A lone cysteine sits on a short strand of the YbaB/EbfC family nucleoid-associated protein from Saccharopolyspora indica. That strand, its neighboring loops and nearby helices form the site for a nanobody. Every structure and binding outcome here is computed, not measured.

Target: MNADLPEMTDLLQRMQHQQAEIDRIRRDIDSSLVSGCSRDNEVTATVRGTGRFTEIAIDPEALRRYDARDIGEMVAEAANDALEQLAKTAEQRLTPVLGELG

Starting nanobody: QVQLVESGGGLVQAGGSLRLSCAVSGRTLSILVMGWFRQAPGKEREFVAGIEPSDNTTYVADSAKGRFTISRDNAKNSVYLQMDSLKPEDTALYYCAASAVLSFDLINSADGYSYWGQGTQVTVSS

The two are predicted to dock like this:
């Protein structure tokens, strides 16, 4: 410990503010809905920030053109894309706050 | 990847009208929250209007209510900002923005948007 008592108090206050901000951001993310899609945009997926999927939507034309295996692969693509967008959102929101304490 | 291209900016006299367009490629508009932001010289970027992907629910900043209308055309994969009764205070660089995050809490915050256009200049003269 190499700081005066006032400097330690200031550091502790900044850490408390950072934790509160992280908690708020986590709550905002958890309540968010994030979308993703297959590479042809024929299947879309919606995931809550907690990781629970709430909707998979399939273009009716895709159901006529593709068999079940192909549709399954397109669903996986859309779901993985939604998860990637969720991860990017979390990183974008949290990185500035975490960087403040370095 | 999502690309956003704004057009329709220009010079207009106070009281006049302009219509801005934002062409979206890479993702269907039906799964994106779309917004318009503006940045005047020396000021922070501010929210102007936003539109949800499903039901055309719109949000307009207090400074633009009654004068600006956001809309979309899913067939053209485009979003529009109709600006009426323009004032010199509306002079700014206008940005189109998009988000895969469908939360209401993010629509009026620049932090909620992951994709941005290059902007189109609107200049309102007296």
């Amino acid at each position: 410990m190499n700081a005066d008592l006032p400097e330690m108090t200031d550091l502790l206050q900044r850490m408390q503010h950072q934790q509160a901000e992280i908690d708020r951001i986590r709550r905002d993310i958890d309540s968010s809905l994030v979308s993703g899609c297959s590479r042809d945009n024929e299947v879309t997926a919606t995931v809550r920030g907690t990781g629970r999927f709430t909707e998979i939507a399939i273009d009716p034309e895709a159901l006529r053109r593709y068999d079940a295996r192909d549709i399954g692969e397109m669903v996986a693509e859309a779901a993985n894309d939604a998860l990637e967008q969720l991860a990017k959102t979390a990183e974008q929101r949290l990185t500035p706050v975490l960087g403040e304490l370095g | 990847q999502v690309q956003l291209v704004e057009s329709g900016g220009g010079l207009v006299q106070a009281g006049g009208s302009l219509r801005l367009s934002c062409a979206v490629s890479g993702r269907t508009l039906s799964i994106l929250v779309m917004g318009w932001f503006r940045q005047a010289p020396g000021k922070e970027r501010e929210f102007v209007a936003g539109i949800e992907p499903s039901d055309n629910t719109t949000y307009v900043a207090d400074s633009a209510k009654g004068r600006f209308t956001i809309s979309r055309d899913n067939a053209k994969n485009s979003v529009y900002l109709q600006m009426d009764s323009l004032k010199p205070e509306d002079t700014a660089l206008y940005y189109c923005a998009a988000s895969a995050v469908l939360s209401f809490d993010l629509i009026n915050s620049a932090d909620g948007y992951s994709y941005w256009g290059q902007g189109t200049q609107v200049t309102v003269s007296s």

Numbering runs sequentially along each chain, without an antibody scheme. Initially, the nanobody's CDR1 loop lies over the target's Cys37, while CDR3 forms backbone hydrogen bonds with the target's Leu33 and Ser35. All substitutions are in the nanobody, and each variant is compared with the parent sequence, the best design so far.

## Variant 1

Problem: What's the effect of Ser103 to Ile on binding?

Solution: Neutral, by prediction. This CDR3 position trades the target's Ser32 for Asp28 and Arg93, while contacts with the target strand are lost elsewhere, possibly offsetting any gain. The parent sequence stays.

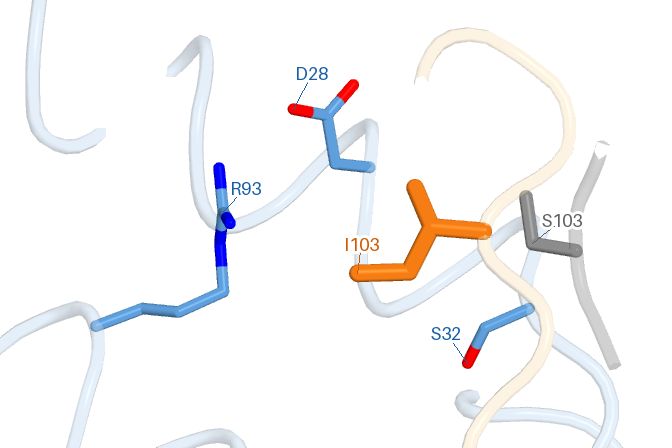
Ser103 to Ile near the target's Asp28, Ser32 and Arg93, with the old side chain gray, the new orange and target residues blue. The close-ups each come from a single predicted structure, whose polar contacts are dashed; some don't hold up in repeat predictions, and the text doesn't count them.

## Variant 2

Problem: Are Leu106 to Arg, Tyr113 to Ser, Ser114 to Thr and Tyr115 to Asp likely to hurt?

Solution: Yes, predicted binding weakens. In the parent sequence, Ser114 and Tyr115 hydrogen-bond to the target's Gln92 and Gln85. The variant cannot be placed reliably, leaving the cause open.

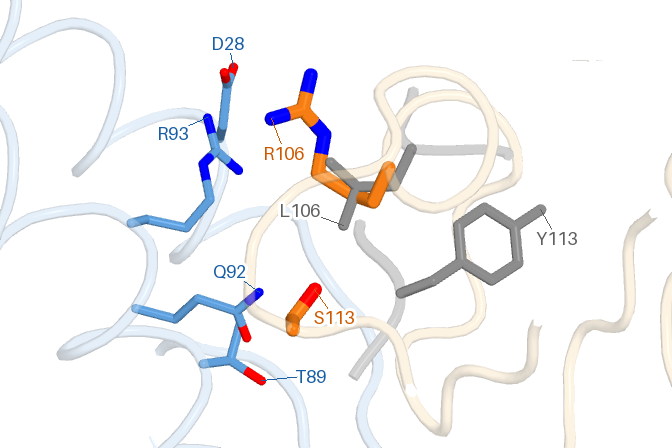
Tyr113 to Ser and Leu106 to Arg, overlaid on the earlier pose near the target's Gln92 and Arg93.

## Variant 3

Problem: Can I order Ala100 to Pro without losing binding?

Solution: Yes, predicted binding holds steady. Compact proline preserves alanine's backbone bonds to the target's Ser35 and its packing against Gln85. Alanine stays.

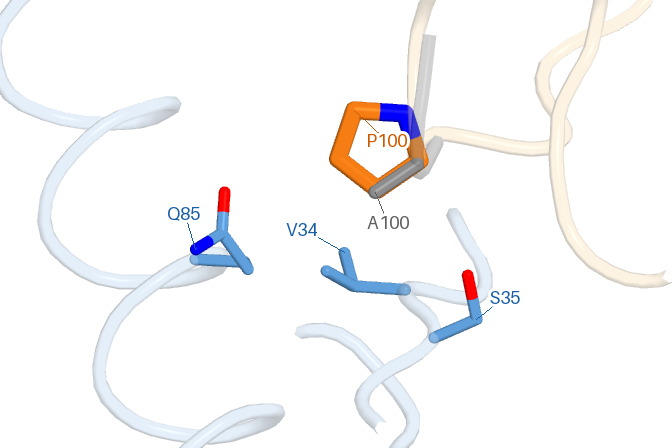
Ala100 to Pro beside the target's Ser35 and Gln85.

## Variant 4

Problem: Which way does Asp105 to Phe shift affinity?

Solution: Sharply downward, in the prediction. Asp105 sits near the target's like-charged Asp28, yet phenylalanine yields no trustworthy complex. Removing that charge is apparently not enough.

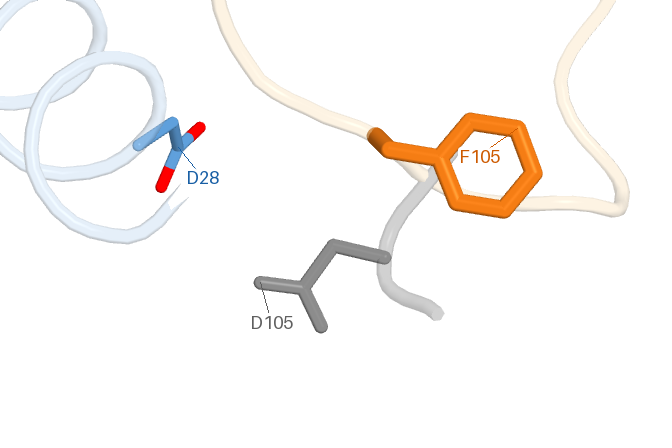
Asp105 to Phe, overlaid on the earlier pose near the target's Asp28.

## Variant 5

Problem: Where does affinity move with Ala100 to Trp?

Solution: Far downward, as modelled, with no dependable pose. Alanine lies against the target's Ser35 and Gln85, probably leaving too little room for tryptophan.

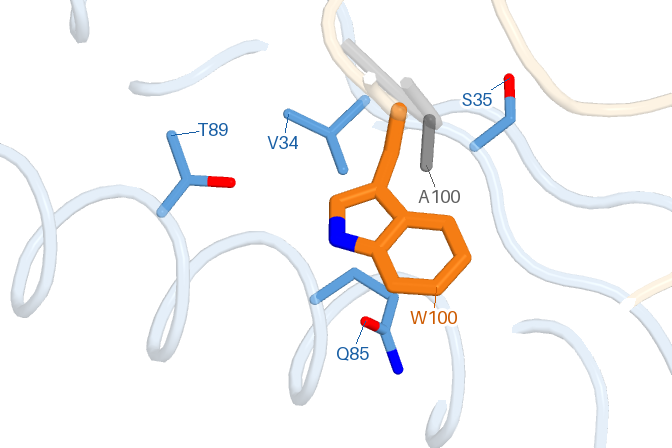
Ala100 to Trp near the target's Ser35 and Gln85.

## Variant 6

Problem: What's the effect of Leu102 to Val, Asp111 to Gln, Tyr113 to Arg and Tyr115 to Arg?

Solution: Strongly negative for predicted binding. Leu102 normally pairs backbones with the target's Leu33 and packs against it, while Tyr115 bonds to the target's Gln85. Without a reliable pose, no single substitution can be blamed.

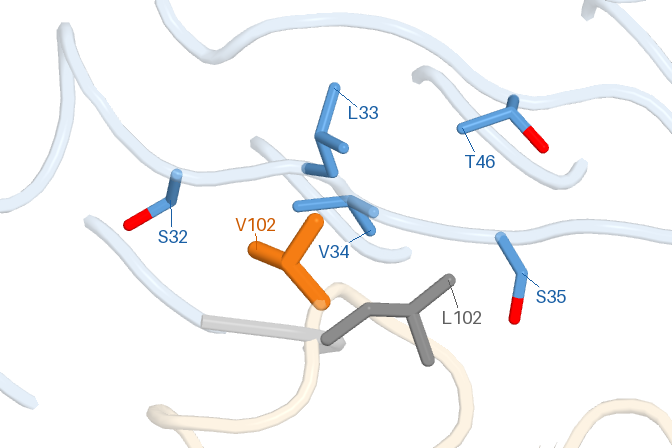
Leu102 to Val, overlaid on the earlier pose near the target's Leu33 and Val34.

## Variant 7

Problem: Is Ile31 to Glu likely to hurt the interaction?

Solution: Yes, predicted binding falls steeply, and no convincing complex emerges. Ile31 in CDR1 covers the target's Ser35, Cys37 and Thr44, an uncharged patch where burying a carboxylate is probably costly.

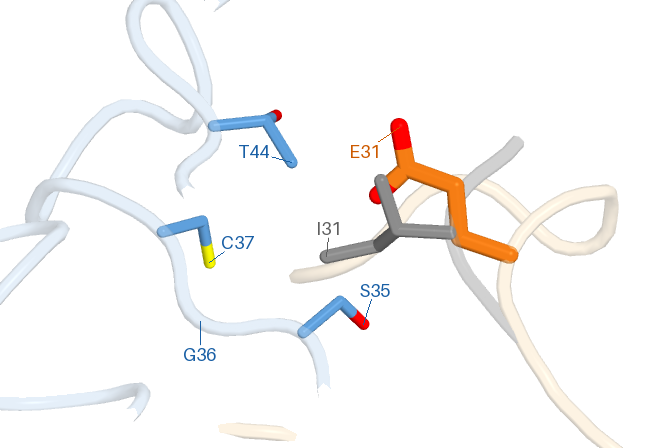
Ile31 to Glu near the target's Ser35, Cys37 and Thr44.

## Variant 8

Problem: Can I order Ala100 to Asn, Ser103 to Ile, Ala110 to Pro and Asp111 to Glu without losing binding?

Solution: Yes, predicted binding improves, making this the new parent sequence. Asn100 hydrogen-bonds to the target's Gln85, though alanine's Ser35 bonds are absent here. The longer Glu111 forms a salt bridge with the target's Arg93, which aspartate only grazes. Ile103 again meets the target's Asp28 and Arg93, and Pro110 has no lasting contact. Ile103 alone is neutral, so the new polar bonds are plausible contributors.

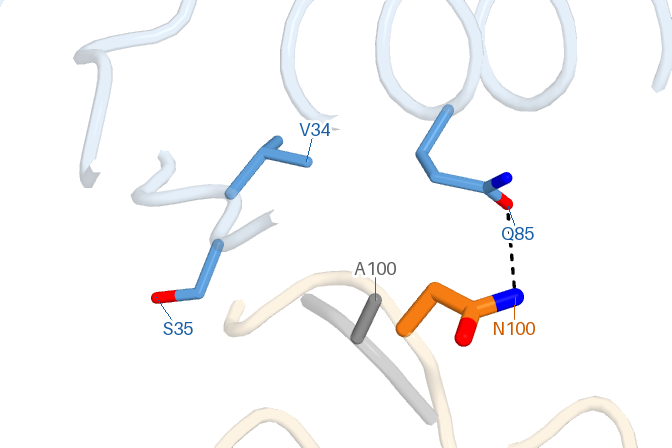
Ala100 to Asn beside the target's Ser35 and Gln85.

## Variant 9

Problem: Which way do Arg27 to Phe, Pro53 to Arg, Leu102 to Ala and Ser114 to Thr shift affinity?

Solution: Steeply downward, by prediction, with no credible pose. Phenylalanine cannot keep Arg27's salt bridge to the target's Asp81, and alanine offers less to pack against the target's Leu33. Either could matter.

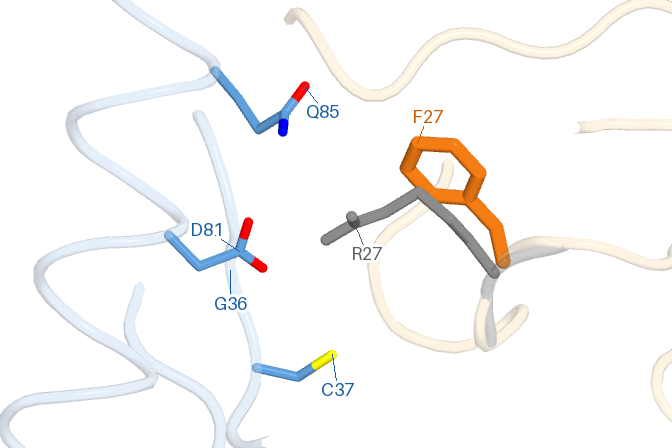
Arg27 to Phe, overlaid on the earlier pose near the target's Cys37 and Asp81.

## Variant 10

Problem: Where does affinity move with Asp105 to Pro and Ser114 to Asn?

Solution: Downward, as modelled. Proline removes the like charge beside the target's Asp28 but scarcely reaches it, and Asn114 only brushes the target's Gln92. These contacts don't explain the decline.

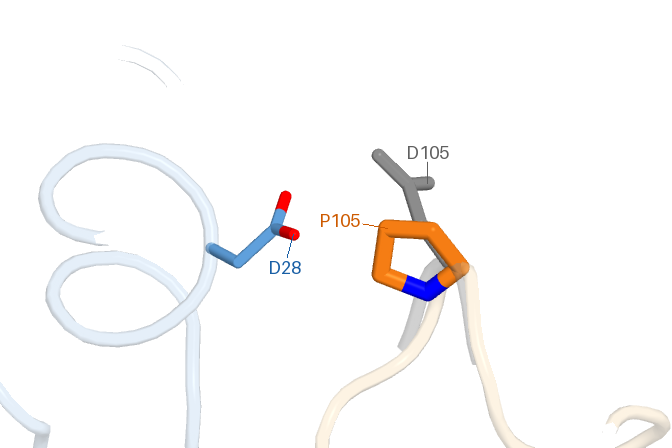
Asp105 to Pro near the target's Asp28.

## Variant 11

Problem: What's the effect of Leu106 to Phe and Glu111 to Arg?

Solution: Strongly negative for predicted binding, and the complex becomes uncertain. Leu106 makes only glancing contacts, but Glu111 pairs with the target's Arg93. Reversing its charge plausibly turns attraction into repulsion.

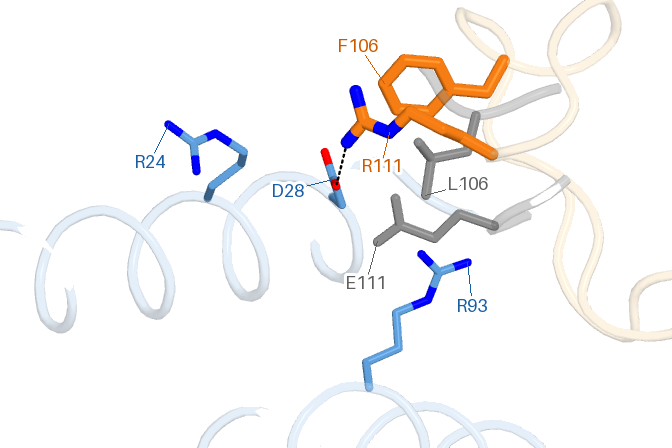
Glu111 to Arg and Leu106 to Phe near the target's Arg24, Asp28 and Arg93.

## Variant 12

Problem: Are Leu29 to Ala and Phe104 to Glu likely to hurt?

Solution: No, predicted binding improves greatly, and both enter the parent sequence. The pose shifts. Ala29 packs against the target's Asn41, where leucine has no stable contact, while Glu104 gives up phenylalanine's contact with the target's Leu33. Gly26 gains a backbone bond to the target's Asn41, and Arg27 bonds to the target's Cys37 backbone, as Ile31 loses some packing. The smaller alanine may let CDR1 settle differently, though neither substitution is tested alone.

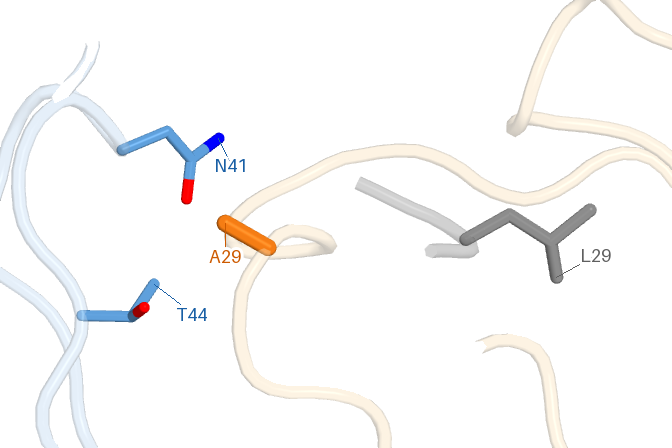
Leu29 to Ala near the target's Asn41 and Thr44, with the old nanobody overlaid on the new pose.

## Variant 13

Problem: Can I order Arg27 to Gln, Thr28 to Asp, Ser30 to Asp and Asp105 to Gly without losing binding?

Solution: No, predicted binding drops. Gln27 bonds to the target's Asn41 but forfeits arginine's hold on Cys37 and Asp81. Asp30 swaps packing along the target strand for bonds to Ser35 and Thr44, while the other two contribute little contact. The new bonds seem insufficient compensation.

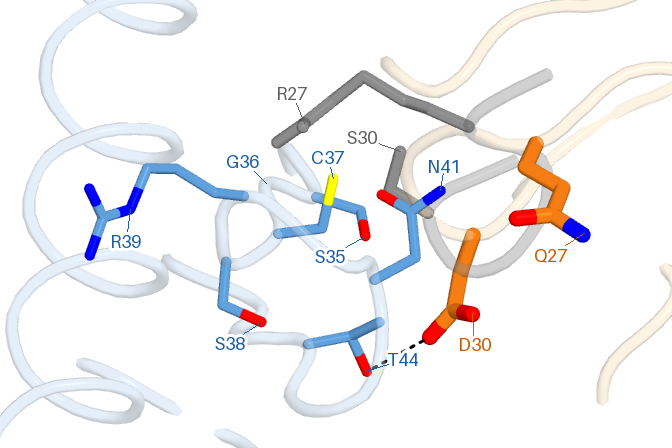
Ser30 to Asp and Arg27 to Gln near the target's Ser35, Cys37, Asn41 and Thr44.

## Variant 14

Problem: Which way do Met34 to Ala, Glu52 to Arg, Asp105 to Pro and Pro110 to Leu shift affinity?

Solution: Neither way; predicted affinity is about unchanged. Pro105 just skims the target's Asp28, and the other positions lack stable target contacts before and after. None is kept.

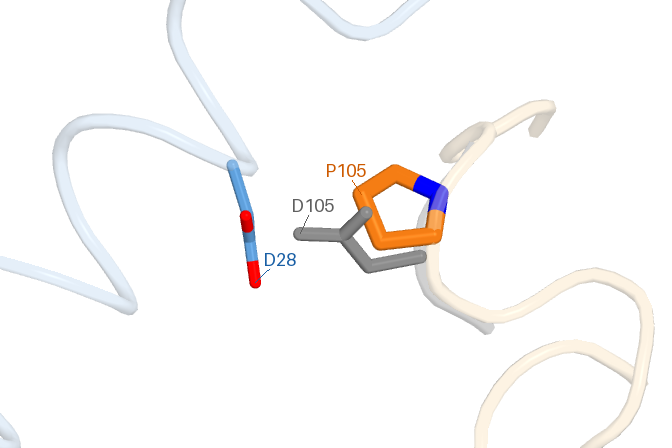
Asp105 to Pro beside the target's Asp28.

## Variant 15

Problem: Where does affinity move with Asn100 to Phe and Ile103 to Leu?

Solution: Far downward, as modelled. Phe100 keeps the backbone pairing with the target's Ser35 but loses asparagine's additional bond there. Leu103 adds contact with the target's Ser32, while CDR1 loses packing. As with tryptophan, bulk at 100 is a likely problem.

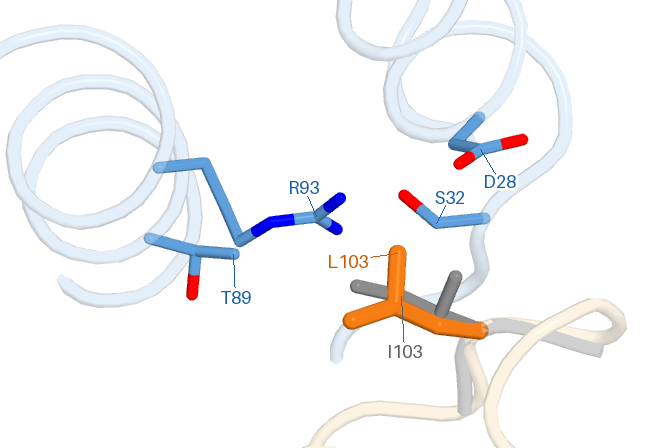
Ile103 to Leu near the target's Asp28 and Ser32.

## Variant 16

Problem: What's the effect of Ala29 to Ser, Val101 to Tyr, Ile103 to Asp and Leu106 to Trp?

Solution: Strongly negative for predicted binding. Ser29 bonds to the target's Asn41, and Tyr101, Asp103 and Trp106 all engage the target's Arg93. However, Glu111 loses its salt bridge, and Asp103 puts negative charge beside the target's Asp28. Those costs may outweigh the added contacts.

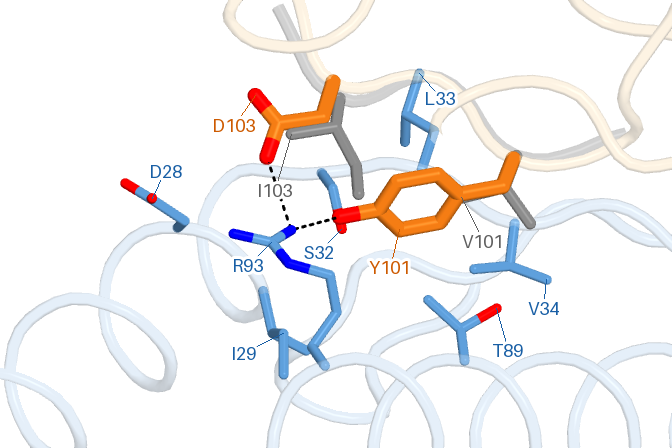
Val101 to Tyr and Ile103 to Asp near the target's Asp28, Val34 and Arg93.

## Variant 17

Problem: Are Ser99 to Asp and Asn100 to Asp likely to hurt?

Solution: Yes, predicted binding falls sharply. Position 99 stays out of contact, while Asp100 loses the bonds to the target's Ser35 and rests on Gln85. The pose shifts, undoing CDR1's bonds to the target's Asn41 and Cys37. Unlike asparagine's amide, a carboxylate cannot donate a hydrogen bond, which may contribute.

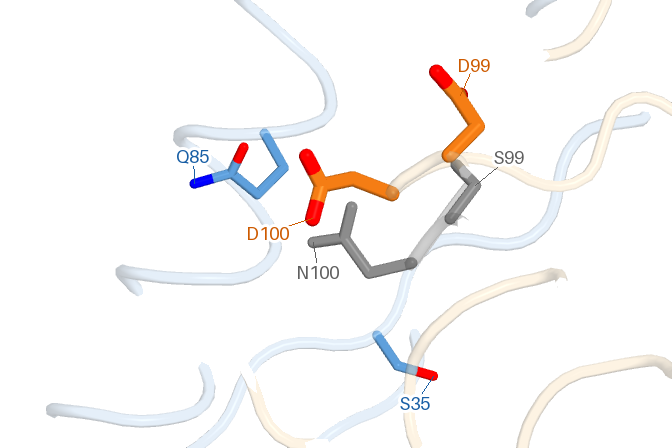
Asn100 to Asp and Ser99 to Asp near the target's Ser35 and Gln85.

## Variant 18

Problem: Can I order Asp105 to His without losing binding?

Solution: Yes, predicted binding improves, and His105 joins the parent sequence. Histidine replaces a like-charge encounter with a hydrogen bond and packing against the target's Asp28. Phenylalanine, proline and glycine side chains cannot donate that bond, which probably explains the difference. Glu111 also gains a salt bridge to the target's Arg24.

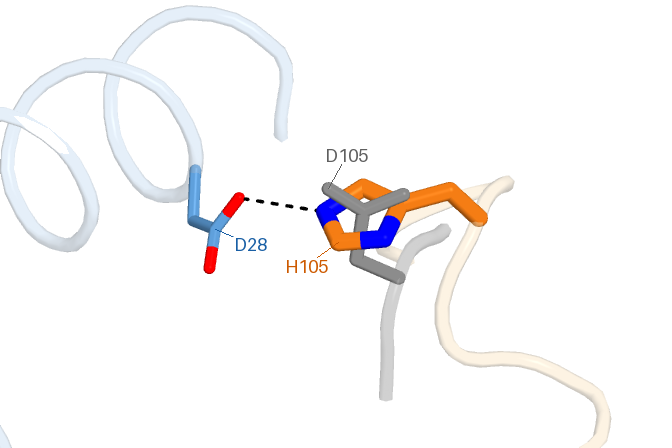
Asp105 to His beside the target's Asp28.

## Variant 19

Problem: Which way do Ala29 to Thr, Ser30 to Arg, Leu32 to Met and Leu106 to Gln shift affinity?

Solution: Downward, by prediction. Arg30 leaves the target strand for a salt bridge with Asp81, Gln106 bonds to the target's Asp28, and Met32 preserves leucine's packing. But Gly26 and position 29 lose backbone bonds to the target's Asn41, and Arg27 releases the target's Cys37. Larger side chains may unseat CDR1.

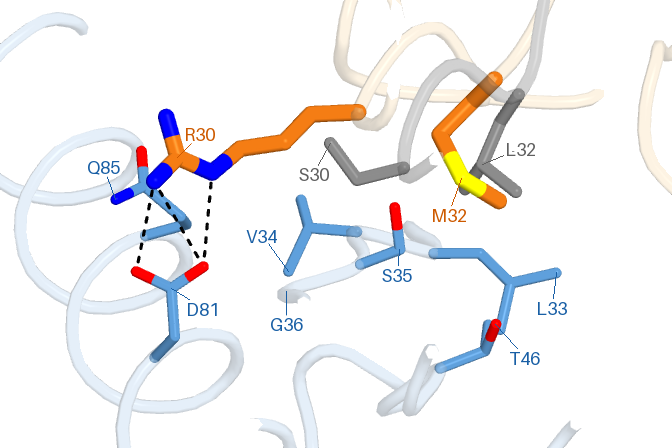
Leu32 to Met and Ser30 to Arg near the target's Leu33, Ser35 and Asp81.

## What this target wants

The best design is variant 18, predicted to bind far better than the start through a confidently modelled interface. It carries Ala29, Asn100, Ile103, Glu104, His105, Pro110 and Glu111.

Final nanobody: QVQLVESGGGLVQAGGSLRLSCAVSGRTASILVMGWFRQAPGKEREFVAGIEPSDNTTYVADSAKGRFTISRDNAKNSVYLQMDSLKPEDTALYYCAASNVLIEHLINSPEGYSYWGQGTQVTVSS

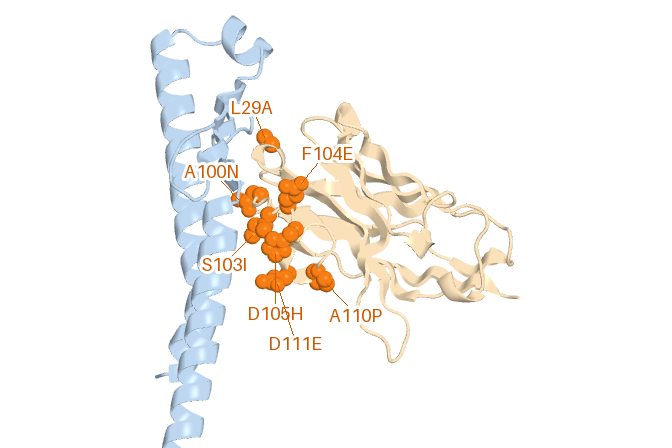
The final complex, with the target pale blue, the nanobody pale orange and substituted side chains as orange spheres.

Along the target strand, the predictions favor backbone pairing from the nanobody's Asn100 and Leu102, with nonpolar packing from Leu32, Val101 and Leu102. In CDR1, they favor small residues at 29 and 30, close to the target's Asn41 and Cys37, and Arg27 reaching the target's Asp81. On the helices, they favor Ile103 and the hydrogen-bond donor His105 against the target's Asp28, and Glu111 pairing with the target's Arg24 and Arg93.

Predicted binding suffers with tryptophan at nanobody position 100, glutamate at 31 or phenylalanine at 105. Combined substitutions also argue, less directly, against phenylalanine or aspartate at 100, aspartate at 103, arginine at 111 and replacing Arg27.